# Mutating an antibody Fv against a glycosyl transferase family 28 domain protein

The target was a glycosyl transferase family 28 C-terminal domain-containing protein from Heteroscleromorpha, possibly a single domain of it.

Target sequence: MSKKSVLVVVGTTKFEDLIKAVSEKRFQKLLFSKGYTHLNIQIGHGEYTPANSESGSGREEGLIVDWFRFKPTLASDMTEASLIISHGGSGTIFESLSLRKALIVVINETLMNNHQTELASRLAKDGHLVYTFSKSLYETIETLDPGTLKPYEQGQPSLFADHLDKLMGFNGDKTD

Starting Fv, with heavy (H:) and light (L:) chains each numbered sequentially: VH: EVQLVESGGGLVQPKGSLKLSCAASGFTFSFSLMNWVRQAPGKGLEWVARIVNELNGLVTYYADSVKDRFTISRDDSQSMLYLQMNNLKTEDTAMYYCVRNPFKYWGQGTSVTVSS VL: DIQMTQSPASLSASVGETVTITCRASGNIKNYLAWFQQKQGKSPQLLVYNANILADGVPSRFSGSGSGTQYSLKINSLQPEDFGSYYCQHYSTLPITFGGGTKLEIK

In silico complex, binder last:
Amino acid sequence: MSKKSVLVVVGTTKFEDLIKAVSEKRFQKLLFSKGYTHLNIQIGHGEYTPANSESGSGREEGLIVDWFRFKPTLASDMTEASLIISHGGSGTIFESLSLRKALIVVINETLMNNHQTELASRLAKDGHLVYTFSKSLYETIETLDPGTLKPYEQGQPSLFADHLDKLMGFNGDKTD
Amino acid sequence: EVQLVESGGGLVQPKGSLKLSCAASGFTFSFSLMNWVRQAPGKGLEWVARIVNELNGLVTYYADSVKDRFTISRDDSQSMLYLQMNNLKTEDTAMYYCVRNPFKYWGQGTSVTVSS
Amino acid sequence: DIQMTQSPASLSASVGETVTITCRASGNIKNYLAWFQQKQGKSPQLLVYNANILADGVPSRFSGSGSGTQYSLKINSLQPEDFGSYYCQHYSTLPITFGGGTKLEIK
Repeated sequence: MSKKSVLVVVGTTKFEDLIKAVSEKRFQKLLFSKGYTHLNIQIGHGEYTPANSESGSGREEGLIVDWFRFKPTLASDMTEASLIISHGGSGTIFESLSLRKALIVVINETLMNNHQTELASRLAKDGHLVYTFSKSLYETIETLDPGTLKPYEQGQPSLFADHLDKLMGFNGDKTD
Repeated sequence: EVQLVESGGGLVQPKGSLKLSCAASGFTFSFSLMNWVRQAPGKGLEWVARIVNELNGLVTYYADSVKDRFTISRDDSQSMLYLQMNNLKTEDTAMYYCVRNPFKYWGQGTSVTVSS
Repeated sequence: DIQMTQSPASLSASVGETVTITCRASGNIKNYLAWFQQKQGKSPQLLVYNANILADGVPSRFSGSGSGTQYSLKINSLQPEDFGSYYCQHYSTLPITFGGGTKLEIK
């Protein structure tokens, strides 16, 4: 089975609910049943650290699970990923869509306000990504298929221009 | 246990209308992607329509054969999926199935007959 | 739109035999392919998804294989309960389409 990885990105944030959700045995078994071979988890400033899969080291019977806090760049991890699960930092969204990656944005209700979720909501409405909550991430993965996601075209200037204006006017979010 | 129960099928004349319902239980319906699939008597399976969840804009998709005649909708508070079928044709005669993504969970179907 | 061409349309085999049903896609579906069994008067039941992953509760005598545009369902050591219709389905893009079906009759 060729490598098929999932990358979880939280940037410099603390997103314990997401990290706990992706660390659950039942979630990792779901990813494995969907054909994924690797799960790479950025925990950022989080205190919760993932355990390896109950399938031992996540090798021949299970998902290979690694975690880290920060890297100088995530560029190679994002290029390698087949699926990106993100806290919704604007940089992560734009890079994921530019690489034409399947993208799930998980709303962090403790840190986000209306301005930070507005981009993800608009892109989801256009079918370019899926956004959800930590408590519904399992069902989101269970129901996801490639036929419901449309490639993002970088020639959509009104949406892109609106986002840039908000970043310049609101001191931007602190992610990536 | 996931359950999907269709209702509302019956005999209807050409150019008539019919509304199908699907009651869902055993899963969080409001986060699901839902479909209708049909099967004409003695024939194969045909995907008809899909609706995504409200968080992702309730976007709908239709097969060309039913576009502009059928409307898929959902009521998340009641865990109900609907298919409004207008301007019915004899070729719409089929068993209609309610199906959740992934296509592991199917209802038992409800029969629609379009005949003069 | 991607079309699925399924063969054979009908197949007759004895208990204990091994049979293979094939599907050809009109374009690359990247292993986003499922197989279904439908017994007369019943709704379809998922057998295989992602081309080669067996659904929970499906006997190990069923297996899927293939890639790109060519896919197969293999049934080893046929049992009396295996008769019925079989359909392939792609879900790589919309519209989702099904193969024309294979009616498997067991003598």

All structures and binding effects described here were computed, and none was measured.

## Step 1: L:N31G

The L:N31G variant, modelled in complex with the target, appeared to bind more strongly than the starting Fv. Neither asparagine nor glycine at this CDR-L1 position kept a steady hold on the target, so contacts did not explain the gain. The variant became the template, the design on which further mutations were made.

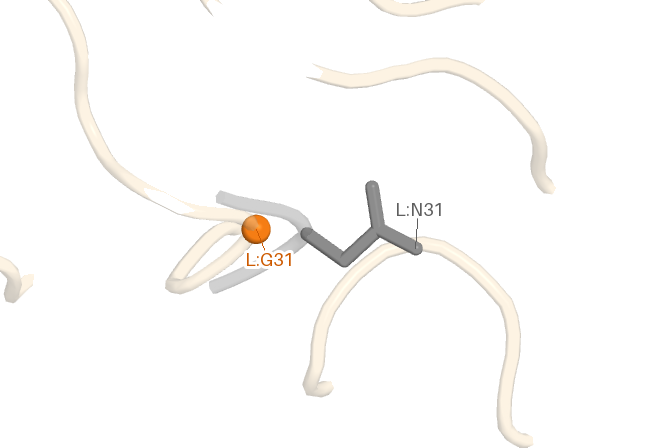
L:N31G is shown with the old side chain gray and the new residue orange; target residues are blue in close-ups, but none lies near enough to appear here. The close-ups each come from a single predicted structure, whose polar contacts are dashed; the text follows the consensus of the predictions, so the two can differ.

## Step 2: H:P102R and L:L94Y

The predicted affinity conferred by H:P102R and L:L94Y trailed far behind that of the template. H:P102 in CDR-H3 had rested against target E142, while L:L94 in CDR-L3 had only grazed target T148. The variant could not be placed reliably on the target. Trading a compact, rigid proline for a long arginine may have disturbed CDR-H3, but the step did not separate the two mutations. The template stayed.

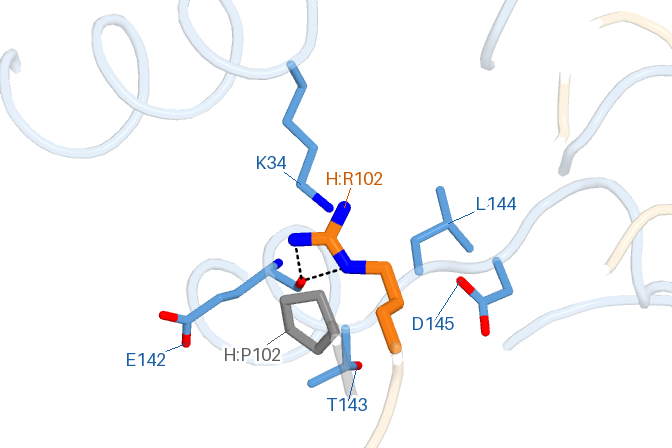
H:P102R is shown with target K34, E142, T143, L144 and D145.

## Step 3: H:L55M and L:L54F

Given H:L55M and L:L54F, the Fv was expected to bind about as well as the template. H:L55 in CDR-H2 had lain against target Y131, T132 and F133. Methionine covered the same residues, though the hydrogen bond from this position's backbone to target Y131 disappeared. The patch seemed to accept either hydrophobic side chain. Neither L:L54 nor L:F54 in CDR-L2 made lasting contact, and the pair was not adopted.

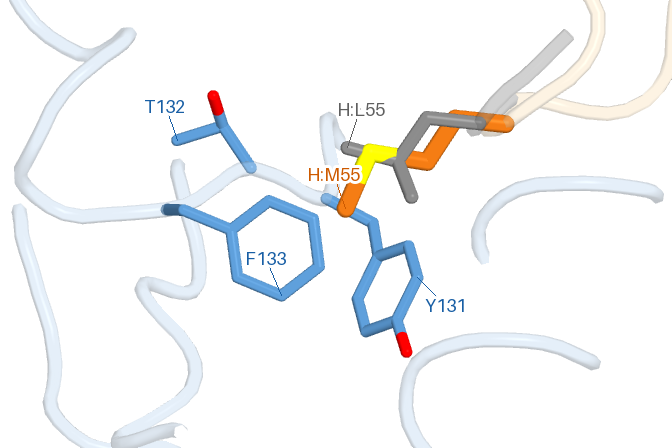
H:L55M is shown with target Y131, T132 and F133.

## Step 4: H:F31N and L:S92T

The Fv with H:F31N and L:S92T was a weaker predicted hit than the template. H:F31 in CDR-H1 had leaned on S136 and E139 in a target helix. Asparagine stayed against target E139 and hydrogen-bonded to target S136. In CDR-L3, L:S92 had brushed target G147 and T148, whereas threonine brushed target P146 and G147. The new hydrogen bond may not have repaid the loss of nonpolar surface, although the threonine could also have contributed. Both were dropped.

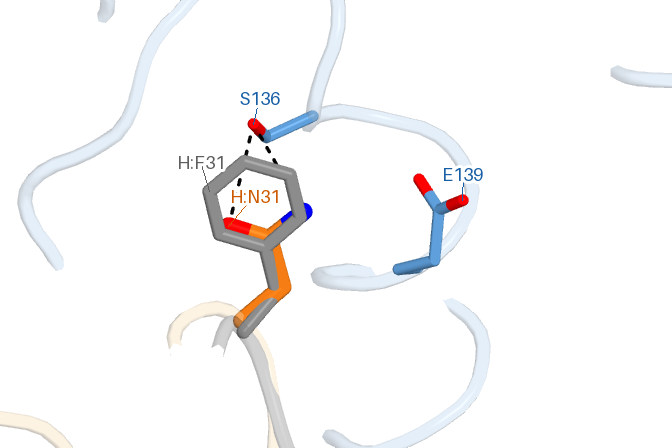
H:F31N appears beside target S136 and E139.

## Step 5: H:N56V and L:T93Q

The computed effect of H:N56V and L:T93Q on binding was strongly negative. H:N56 in CDR-H2 had sat against target V130 and hydrogen-bonded to the backbone of target Y131, both in a strand. L:T93 in CDR-L3 had only skimmed target G147 and T148. No dependable complex emerged for the variant. Valine's side chain cannot form hydrogen bonds, which made it the likelier cause. The template was kept.

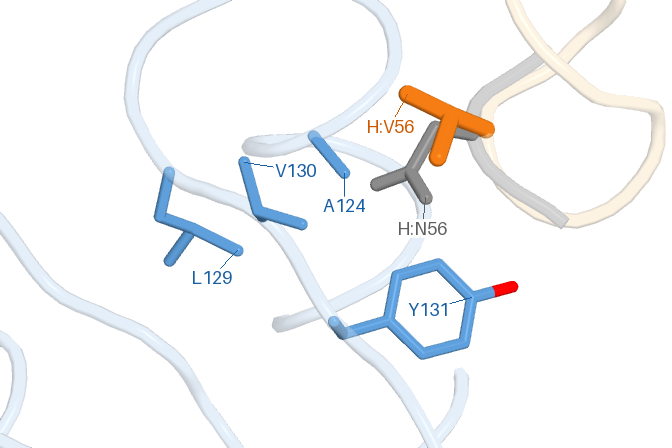
H:N56V is overlaid on the template's pose, with target A124, L129, V130 and Y131.

## Step 6: H:Y105L and L:S92Y

Versus the template, the variant with H:Y105L and L:S92Y was predicted to be much the weaker binder. H:Y105 in CDR-H3 had made only glancing contact with target E142, as had L:S92 with target G147 and T148. The variant's position on the target was uncertain, and such faint contacts did not explain so large a loss. Neither mutation was retained.

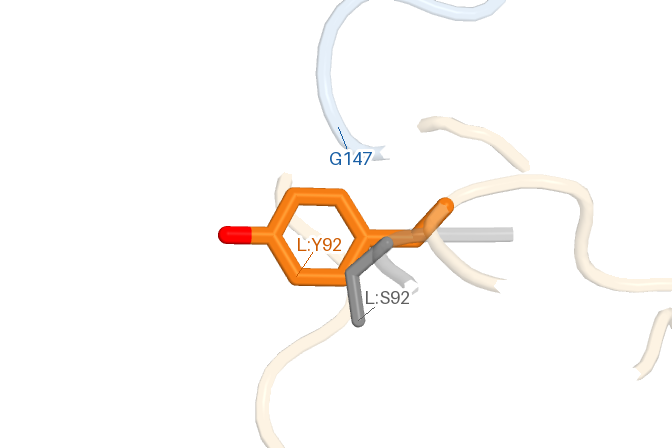
L:S92Y appears beside target G147.

## Step 7: H:F31L and H:N101G

Modelled with the target, the variant carrying H:F31L and H:N101G seemed a far weaker binder. H:F31 had rested on target S136 and E139. H:N101 in CDR-H3 had pressed against target T143 and hydrogen-bonded to its backbone and to target D145. The variant found no convincing binding mode and was set aside. Glycine removed a polar side chain and probably loosened the loop, though this step alone could not clear the leucine.

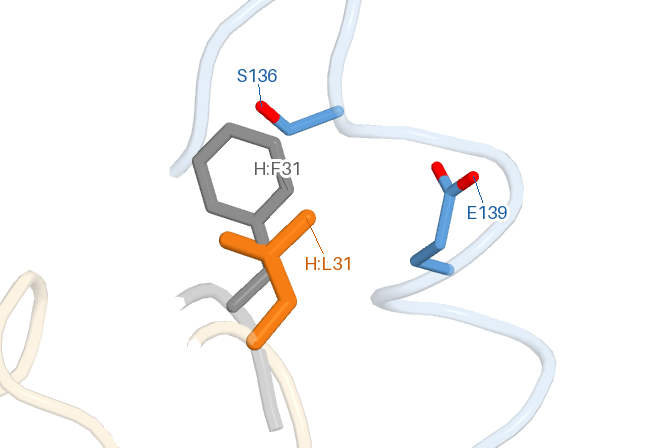
H:F31L is shown with target S136 and E139.

## Step 8: H:R50F and H:P102G

The affinity computed for H:R50F with H:P102G fell far short of the template's. H:R50 in CDR-H2 had formed a salt bridge with target D145, and H:P102 had lain against target E142. No trustworthy complex was obtained. Phenylalanine cannot pair with a carboxylate as arginine does, and glycine lacks proline's ring and stiffness, so either mutation might have been responsible. The template stood.

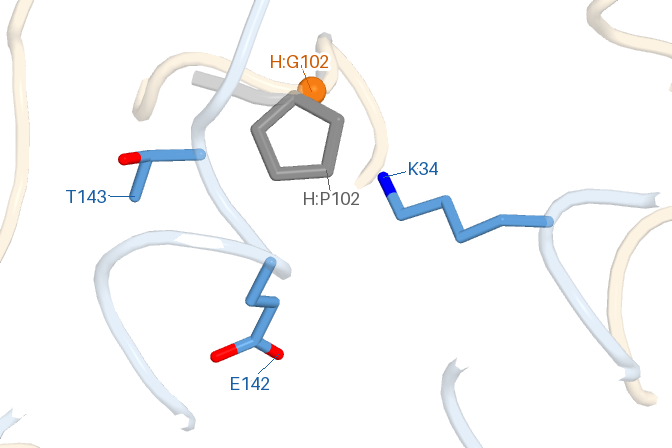
H:P102G is overlaid on the template's pose, with target K34, E142 and T143.

## Step 9: L:T93G

Given L:T93G, the Fv was expected to bind the target better than the template did. Threonine had merely brushed target G147 and T148, whereas glycine formed a backbone-to-backbone hydrogen bond with target G147. Elsewhere, H:N56 gained contact with target A124. Removing the branched side chain probably let the CDR-L3 backbone approach the target more closely. This variant became the template.

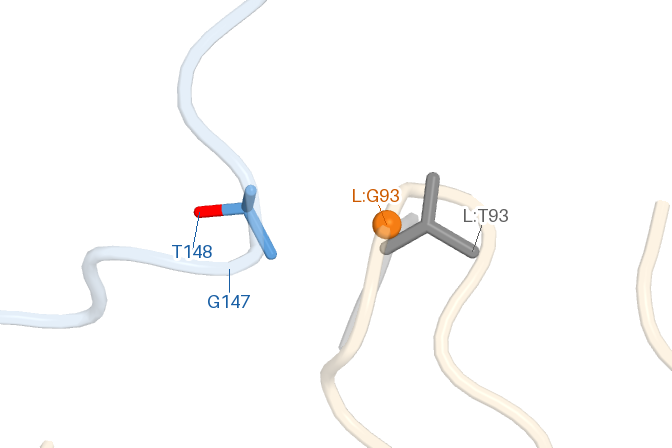
L:T93G is shown with target G147 and T148.

## Step 10: H:N56G and L:I96F

The Fv with H:N56G and L:I96F was a far weaker predicted hit than the template. H:N56 had touched target A124 and V130 while hydrogen-bonding to the backbone of target Y131. L:I96 in CDR-L3 had just reached target D145. The variant could not be positioned with confidence and was discarded. As in step 5, losing the asparagine's amide was a plausible cause, although the bulkier phenylalanine might also have interfered.

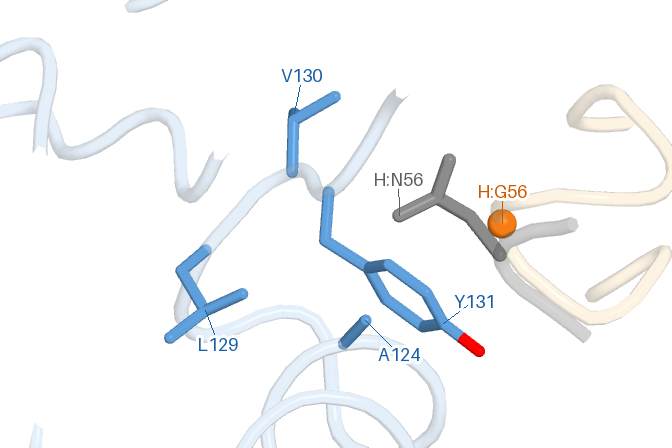
H:N56G is overlaid on the template's pose, with target A124, L129, V130 and Y131.

## Step 11: L:L94R

The predicted effect of L:L94R on binding was strongly negative. Leucine had rested on target T148 in this template, but arginine found no steady partner, and the Fv shifted on the target. H:R50 lost a hydrogen bond to target T148, and H:N56 came away from target A124 and V130. A long, charged side chain apparently suited this spot poorly, with consequences reaching the other chain. The template kept its leucine.

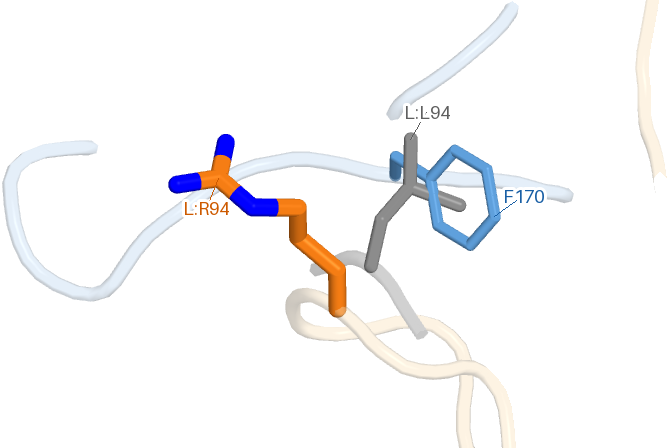
L:L94R is shown with target F170, the template overlaid on the variant's pose.

## Step 12: L:K30R and L:L94Y

Versus the template, the variant with L:K30R and L:L94Y was predicted to be the stronger binder. L:K30 in CDR-L1 had made no lasting contact, whereas arginine hydrogen-bonded to the backbone of target G147. L:Y94 lay against target T148 as leucine had, and H:N56 gained packing against target Y131.

Arginine's guanidinium group is a good donor to backbone carbonyls, which may have helped, but neither mutation was tested alone. Both entered the template. Tyrosine's acceptance here also pointed to H:P102R as the likelier problem in step 2, although the templates differed.

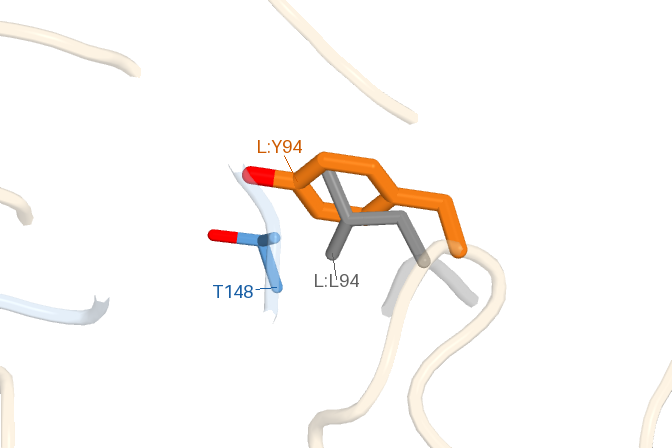
L:L94Y appears beside target T148.

## Step 13: H:F31L and L:I96L

In the modelled complex, the variant with H:F31L and L:I96L looked a stronger binder than the template. H:L31 kept phenylalanine's contacts with target S136 and E139. L:L96 lightly touched target T148, where isoleucine had made no steady contact in this template. These small differences did not explain the gain or assign it to either mutation. They did suggest that H:N101G, more than H:F31L, lay behind the loss in step 7. Both mutations were carried forward.

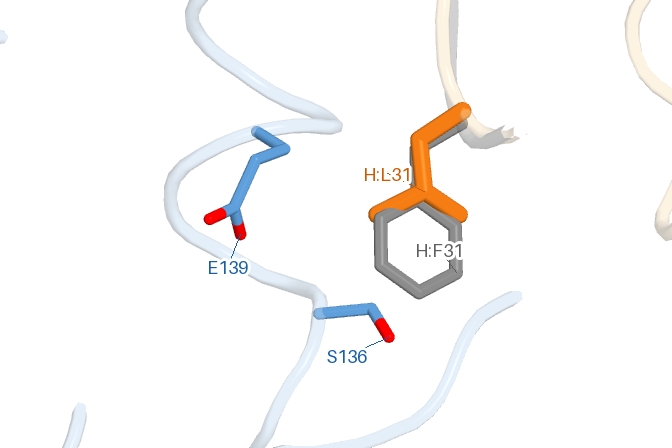
H:F31L appears beside target S136 and E139.

## Step 14: H:N56K and L:Y94N

The expected affinity with H:N56K and L:Y94N lagged far behind the template's. H:N56 had held its contacts with target A124, V130 and the Y131 backbone, and L:Y94 had covered target T148. No reliable arrangement was found for the variant. Lysine was perhaps too long to reproduce the hydrogen bond, and asparagine offered less packing surface than tyrosine. The template was unchanged.

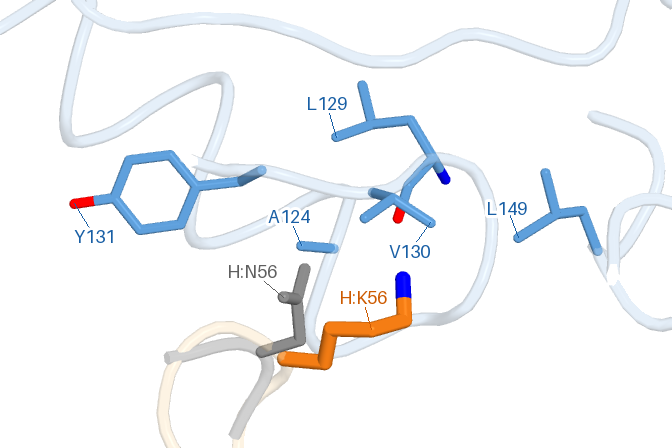
H:N56K is overlaid on the template's pose, with target A124, L129, V130, Y131 and L149.

## The final design

The best design came from step 13 and carried H:F31L, L:K30R, L:N31G, L:T93G, L:L94Y and L:I96L. It was predicted to bind far better than the starting Fv, and its interface was modelled with confidence.

Final sequence: VH: EVQLVESGGGLVQPKGSLKLSCAASGFTFSLSLMNWVRQAPGKGLEWVARIVNELNGLVTYYADSVKDRFTISRDDSQSMLYLQMNNLKTEDTAMYYCVRNPFKYWGQGTSVTVSS VL: DIQMTQSPASLSASVGETVTITCRASGNIRGYLAWFQQKQGKSPQLLVYNANILADGVPSRFSGSGSGTQYSLKINSLQPEDFGSYYCQHYSGYPLTFGGGTKLEIK

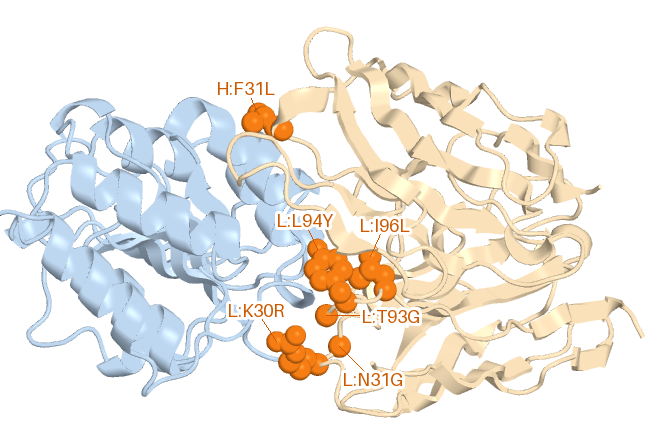
The final complex is shown with the target pale blue, the binder pale orange and the side chains that differ from the start as orange spheres.

## What this target wants from a binder

The predictions favored a polar core facing target E142 to D145. H:R50 formed a salt bridge with target D145, H:R100 formed one with target E142, and H:N101 and the H:L33 backbone hydrogen-bonded to target T143. Along target V130 to F133, they favored a hydrophobic leucine or methionine at H:55 beside the short amide of H:N56. Against target S136 and E139, designs with a nonpolar residue at H:31 did best.

In the light chain, the favored designs engaged target G147 through glycine's backbone at L:93 and arginine at L:30, and covered target T148 with leucine or tyrosine at L:94. Glycine at L:31 helped without an evident contact. L:Y49 and L:N50 hydrogen-bonded to the backbones of target S33 and K34, respectively, but like H:R100 and H:L33 they were never varied.

The clearest thing to avoid was arginine at L:94. Every variant that replaced H:R50, H:N56, H:N101 or H:P102 was also predicted to bind far worse, as was H:Y105L with L:S92Y. Those mutations all came in pairs, so the predictions favored leaving these residues alone without showing that each was essential.